Student: What surface does this minibinder cover?

Tutor: An N-terminal strand and nearby loops of a bacterial DUF1540 domain-containing protein, with hydrophobic, acidic and basic patches. All structures and binding effects here are computed and would need confirming by experiment.

Student: The target is: MKHIEIIMPQVKACTAQACGFNKDMGCHARAITVGDENNPGCDTFFAVPDISAHAKSVGRVSGVGACKVADCKFNDDYECMADEIIVGFNNTKASCQTYVHQ

The starting binder is: QLKNIKPIGEPVYKIKGKYDVMTQKFLVNGEPVEIRDNPESETSAKLEIDFDSDKISKKERRLAIALFTETEQEYVKALQ

This is the structural model for those sequences.
């Protein structure tokens, strides 16, 4: 058996402080999904303040597990090809600020 | 709050012998394997899997990532 490492992009920062996974402008979900068809919204956003993150360590940076926004420059078959993303808060909605329409 | 989570990218889930549709498990040599993050890492973006070679195909990698991500969504749903 071989030990294989698989690396996802990281969520470098997230300003959606209303999200239960947010602490100190960081995302502590284990992995997020971006998009719901035509919109780079964070699909993992969970409006319950101050959930204890179920990531096993304090301050662990979330990965980007999937992107459903097919018209993003960085999207390659549901995978984000950026090294990292930033999630911003746009009124009531958390969304990927790294998104580039193409 | 959370919607039903479907497998991401249907071609990924049609890898012969690598995905069990009934249990939604990633298979290595016909056996389900766990896709894990390293608890000592500063990030959960680095995943680990026990594999039968030192090479993993692009489609296999994407399947592993998708299954890890969907497990996280199911955990969040259970917190509600």
């Amino acid at each position: 058996m071989k030990h294989i490492e698989i690396i996802m992009p990281q969520v470098k920062a997230c300003t959606a402080q209303a999200c239960g996974f947010n602490k100190d402008m960081g995302c502590h979900a284990r992995a997020i999904t971006v998009g719901d068809e035509n919109n780079p919204g964070c699909d993992t956003f969970f409006a319950v303040p101050d959930i204890s993150a179920h990531a096993k360590s304090v301050g662990r940076v979330s990965g980007v597990g999937a992107c459903k926004v097919a018209d993003c420059k960085f999207n390659d078959d549901y995978e984000c090809m950026a090294d990292e993303i930033i999630v911003g808060f746009n009124n009531t909605k958390a969304s990927c600020q790294t998104y580039v329409h193409q | 709050q959370l919607k039903n989570i479907k497998p991401i990218g249907e071609p990924v889930y049609k890898i012969k012998g690598k995905y069990d549709v009934m249990t939604q498990k990633f298979l290595v040599n016909g056996e389900p394997v766990e896709i894990r993050d390293n608890p000592e890492s500063e990030t959960s973006a680095k995943l680990e899997i026990d594999f039968d070679s030192d090479k993993i195909s692009k489609k296999e990698r994407r399947l592993a990532i998708a299954l890890f991500t969907e497990t996280e969504q199911e955990y969040v749903k259970a917190l509600q």

What do the binder mutations K46H and I65M do?

Tutor: Binder Lys46, on a strand paired with the target's, grazes target Glu5, Ile6 and Ile7; helix residue Ile65 rests against target Ile6, Met8 and Gly65. The predicted effect is strongly negative. No reliable binding arrangement emerges, and neither mutation can be blamed alone.

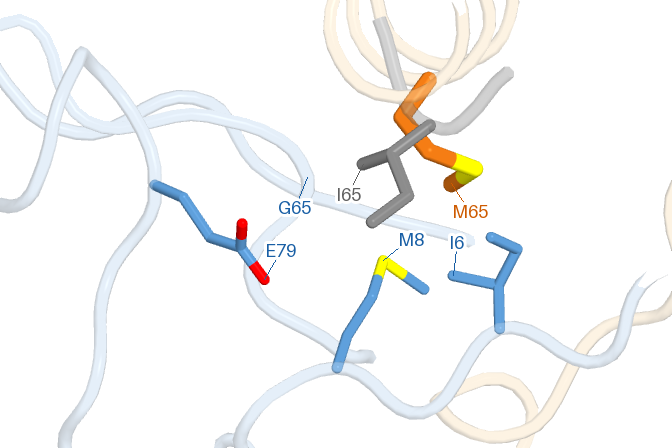
I65M near target Ile6, Met8 and Gly65, with the old side chain gray, the new orange and target residues blue. These views use one predicted model apiece and draw its polar contacts as dashes; the text follows the consensus of the predictions, so the two can differ.

Student: What about N38R, S44N and R62Q?

Tutor: In a binder loop, Asn38 hydrogen-bonds to target Arg60, and Ser44 to target Arg30 and Val61. Helix residue Arg62 forms salt bridges with target Asp77 and Glu79. This is a far poorer predicted binder, with no dependable placement. Losing those bridges may contribute.

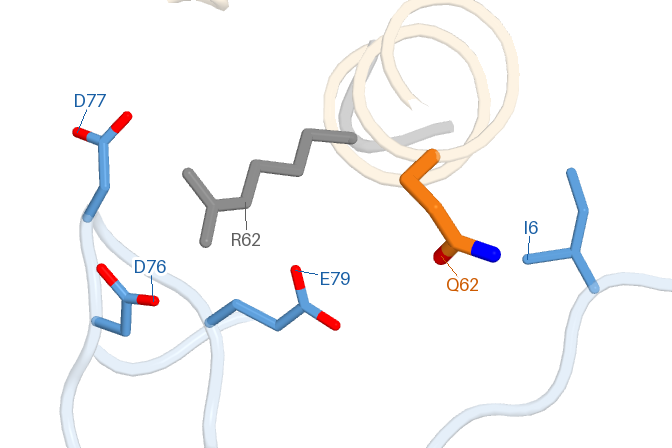
R62Q overlaid on the earlier pose, near target Asp76, Asp77 and Glu79.

Student: And E42R?

Tutor: Binder loop residue Glu42 bonds backbone to backbone with target Val61. The mutation is expected to reduce affinity. Arginine only brushes the target loop and neighbouring hydrogen bonds disappear, perhaps through repulsion by target Arg60.

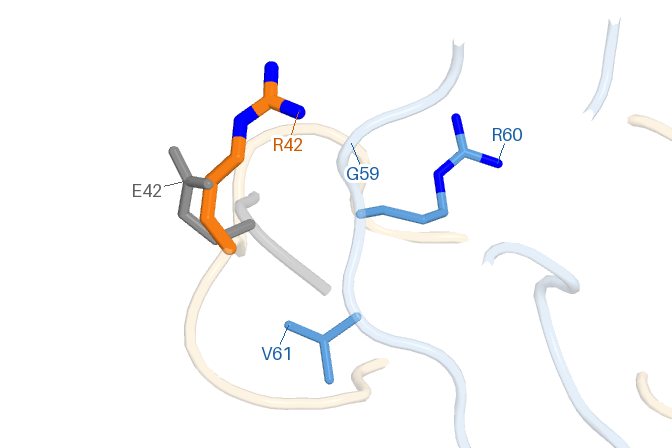
E42R beside target Gly59, Arg60 and Val61.

Student: How do A64K, I65G and Q80E fare?

Tutor: Binder helix residue Ala64 skims target Ile6, Ile65 covers target Ile6, Met8 and Gly65, and terminal Gln80 meets target Phe46. This is expected to be a much weaker binder, and its placement is uncertain. Glycine may cost both packing and helix stability, though it isn't tested alone.

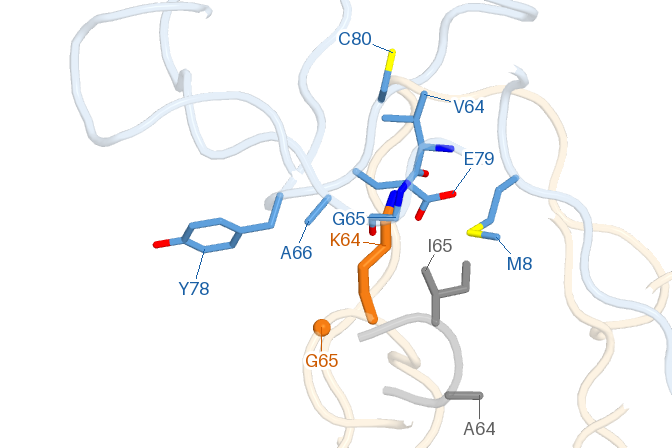
I65G and A64K overlaid on the earlier pose, near target Met8, Gly65 and Tyr78.

Student: What happens with R62E?

Tutor: Besides its salt bridges, binder Arg62 bonds to the backbone of target Asp76. The predicted effect is sharply negative, with no convincing complex. The target's acidic patch probably repels glutamate.

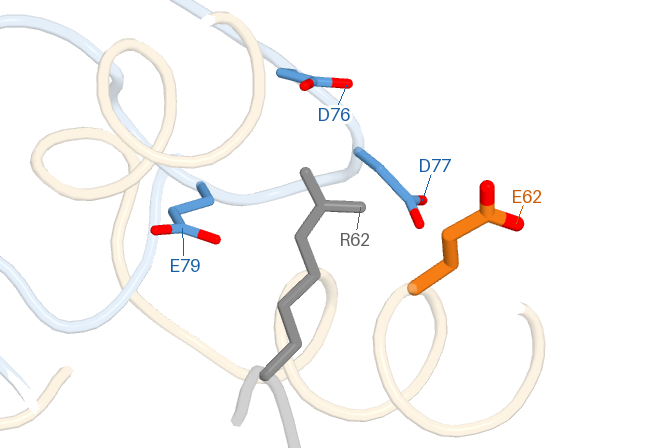
R62E overlaid on the earlier pose, by target Asp76, Asp77 and Glu79.

Student: And T43N?

Tutor: Binder loop residue Thr43 touches target Gln10 and Val61, hydrogen-bonding to the latter's backbone. Asparagine is expected to reduce affinity greatly. There is no trustworthy arrangement to explain why.

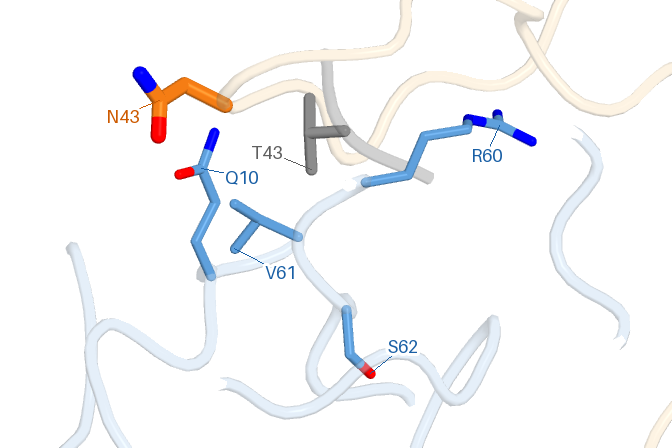
T43N overlaid on the earlier pose, near target Gln10 and Val61.

Student: What does A64I do?

Tutor: Binder Ala64 scarcely reaches target Ile6. Predicted affinity is essentially unchanged. The binder shifts, but isoleucine finds no lasting partner, suggesting a peripheral position.

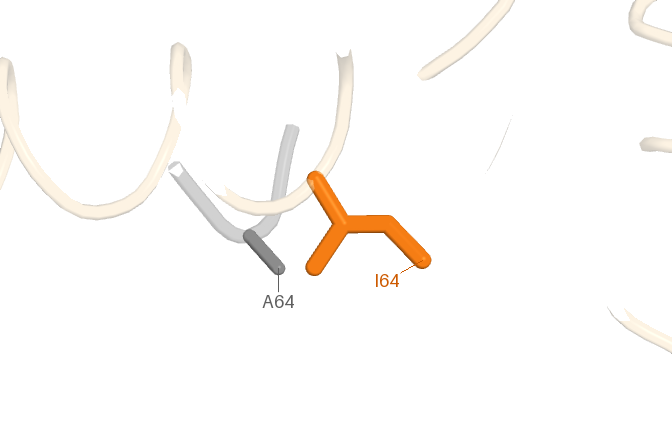
A64I with the old binder overlaid on the new pose and no target residue near enough to draw.

Student: How about I56V with V76W?

Tutor: Binder loop residue Ile56 contacts target Ile4; helix residue Val76 contacts target Phe21 and Phe46. The pair gives a poorer predicted binder. Tryptophan adds target His54, but Val56 loses steady contact, and the shifted binder loses its Lys58 bridge to target Asp76. Either mutation could be responsible.

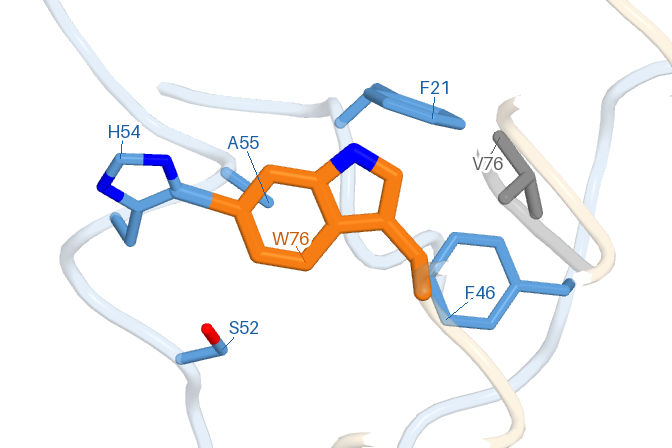
V76W among target Phe21, Phe46 and His54.

Student: And K58E?

Tutor: Binder Lys58, on the helix, makes that salt bridge to target Asp76. A much weaker binder is expected. No clear placement emerges, plausibly because acid would face acid.

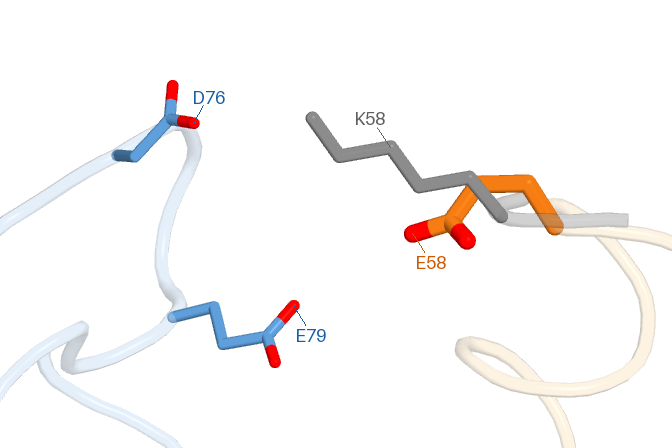
K58E near target Asp76 and Glu79.

Student: What of K46E, E48N and Y75K?

Tutor: Binder Lys46 lightly touches the target strand, Glu48 lies against target His3, and helix residue Tyr75 against target His54. The predicted effect is heavily negative, leaving no credible arrangement. Repulsion between binder Glu46 and target Glu5 is one possible cause.

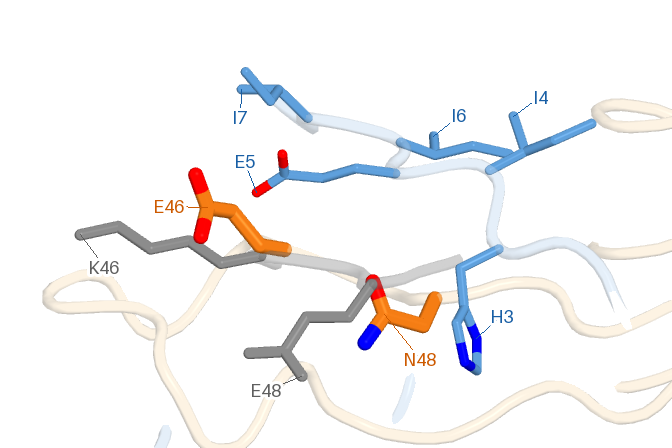
K46E and E48N opposite target His3, Glu5 and Ile7.

Student: And E48Q with K58H?

Tutor: These binder positions contact target His3 and Asp76, respectively. Together the mutations are expected to reduce affinity. Gln48 merely grazes target Ile4, while His58 hydrogen-bonds to target Asp77. Mostly neutral histidine may be a poor substitute for lysine, but the effects aren't separated.

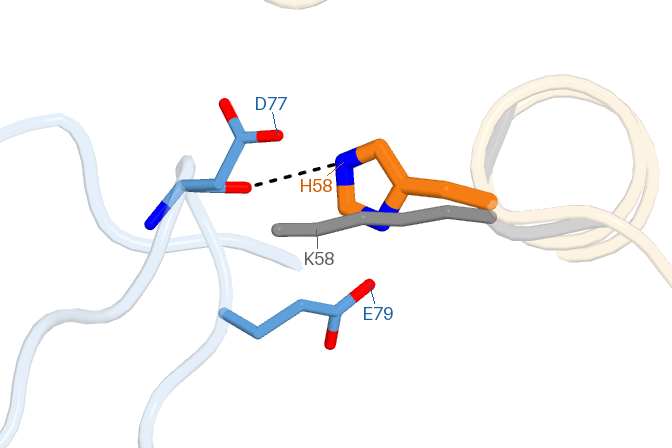
K58H near target Asp77 and Glu79, with the old binder overlaid on the new pose.

Student: So the working design is still the starting one. What does T69A do to it?

Tutor: Binder helix residue Thr69 sits against target Ala31 and Gly65. The variant is a far better predicted binder and becomes the working design. Alanine keeps both contacts and adds target Ile32 as the binder shifts. A smaller side chain probably lets the helix settle closer.

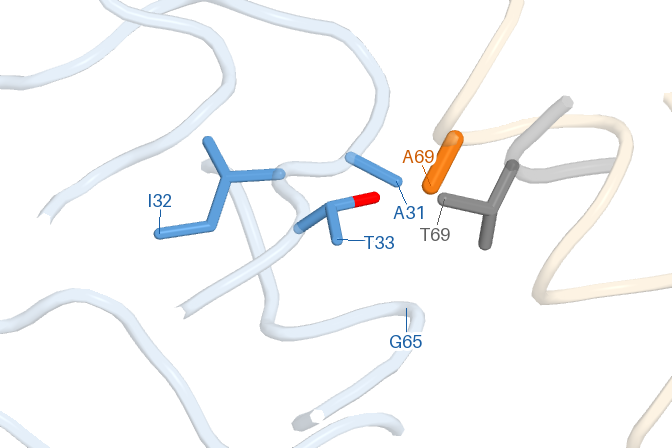
T69A against target Ala31, Ile32 and Gly65.

Student: The next step combines D20E and Q73A. What happens?

Tutor: Binder strand residue Asp20 has no stable target contact. Helix residue Gln73 bonds to the backbone of target Thr44 and Phe45 and touches Phe46. The predicted effect is positive, so both mutations are kept. The binder shifts again, with Glu20 forming a salt bridge to target Arg30 and Ala73 meeting target Phe21. Longer acidic reach and snugger helix packing could each help.

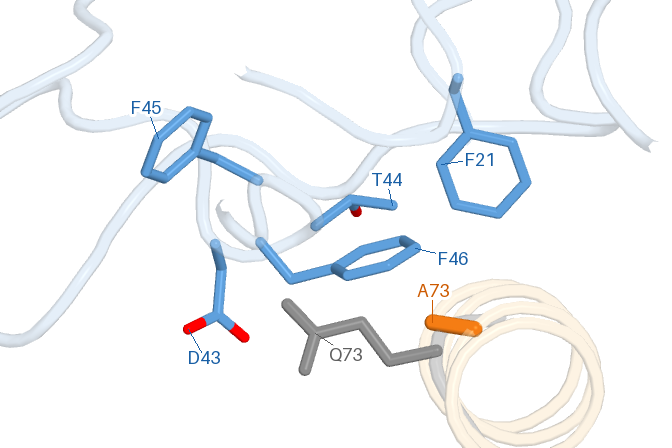
Q73A near target Phe21, Thr44 and Phe46.

Student: What about Y13F and S44R?

Tutor: Binder strand residue Tyr13 brushes target Arg30, and Ser44 now only skims target Arg60 and Val61. The predicted effect is about neutral, so neither is kept. Phe13 stays marginal, and Arg44 reaches target Ile7, apparently for little net gain.

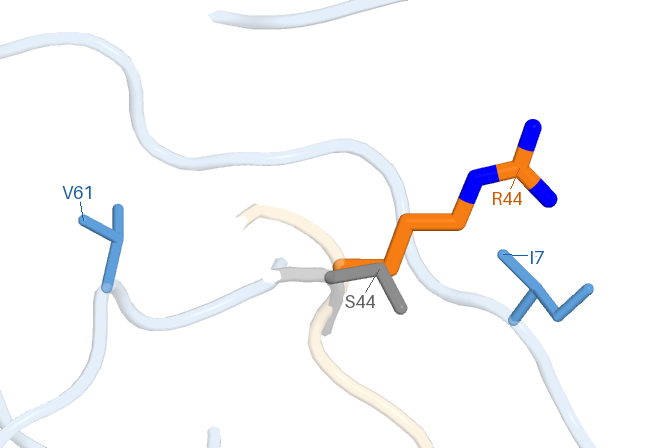
S44R near target Ile7 and Val61.

Student: And E72M?

Tutor: Binder helix residue Glu72 holds target Arg30 by a salt bridge and a bond to its backbone, hydrogen-bonds to target His54 and touches target Phe21. Methionine is expected to reduce affinity severely. It retains only packing against Arg30, suggesting that the carboxylate's polar bonds matter.

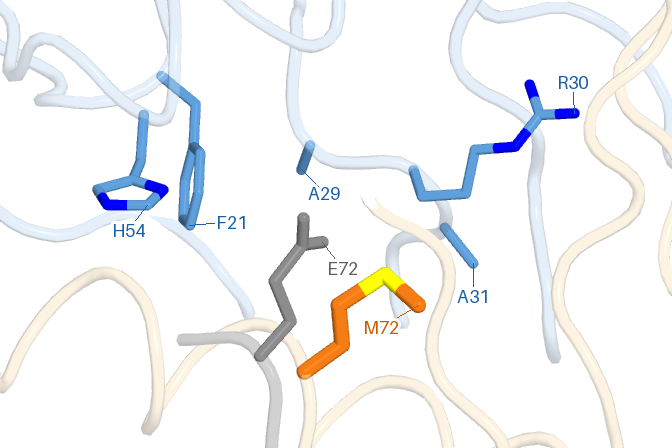
E72M beside target Phe21, Arg30 and His54.

Student: What if Y13F and S44R come with D37S?

Tutor: Binder Tyr13 and Ser44 make the same faint contacts, while strand residue Asp37 forms salt bridges with target Arg30 and Arg60. This is expected to be a stronger binder, and all three mutations join the working design. Ser37 hydrogen-bonds to target Arg30, Phe13 leans on that arginine, and Arg44 meets target Ile7. Binder Pro39, Glu40 and Glu42 gain contacts with target Arg60. Since the other two mutations were neutral together, D37S likely makes the difference in their company, perhaps by letting the loop rearrange.

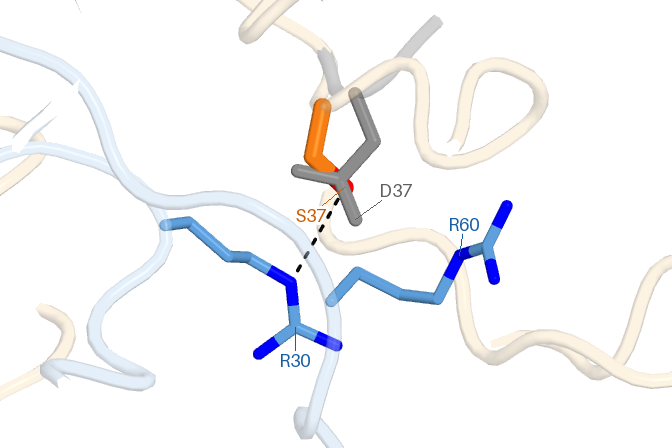
D37S near target Arg30 and Arg60.

Student: And Q1E with M22Q?

Tutor: Terminal binder residue Gln1 has no persistent target contact; strand residue Met22 lies against target Arg30. The predicted effect is negative, and both are dropped. Glu1 stays free and Gln22 still touches Arg30, but the loop's new contacts with target Arg60 vanish. The local contacts don't explain why.

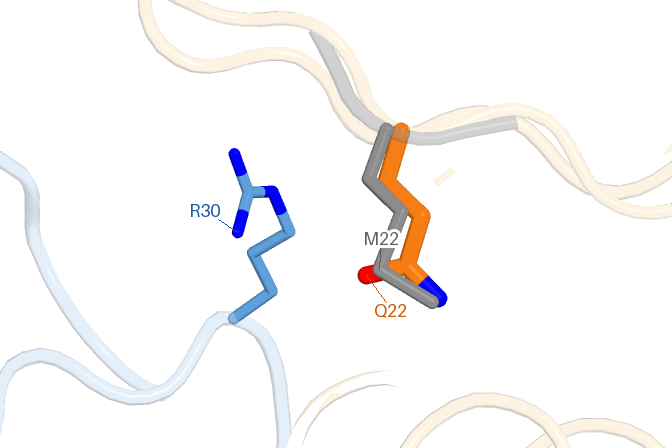
M22Q beside target Arg30.

Student: Which design comes out best?

Tutor: The one carrying Y13F, D20E, D37S, S44R, T69A and Q73A, a far better predicted binder than the start, with a confidently modelled interface: QLKNIKPIGEPVFKIKGKYEVMTQKFLVNGEPVEIRSNPESETRAKLEIDFDSDKISKKERRLAIALFAETEAEYVKALQ

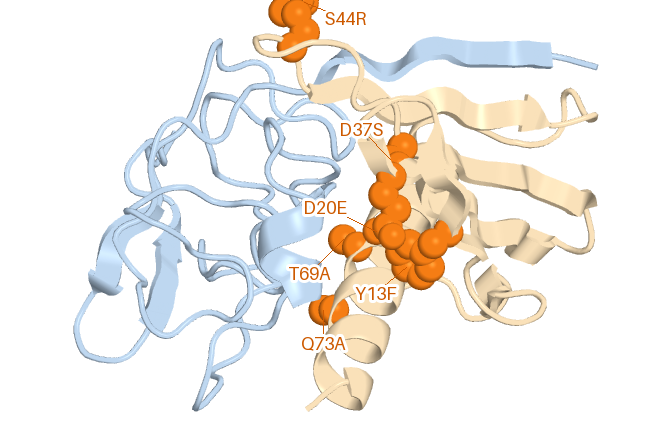
The whole final complex, with the target pale blue, the binder pale orange and mutated side chains as orange spheres.

Student: What does this target want from a binder?

Tutor: The predictions favor a binder strand, residues 45 to 51, paired with the target's N-terminal strand. On the binder helix they favor hydrophobic Ile65 and Val76, small alanine at 69 and possibly 73, and positive Lys58 and Arg62 facing the target's acidic loop. Around target Arg30 they favor binder Glu72, alongside Glu20, Ser37, Phe13 and Met22, whose support comes only from combined mutations.

They disfavor acids at binder positions 58 and 62, methionine at 72 and, at least in the starting design, arginine at 42 or asparagine at 43.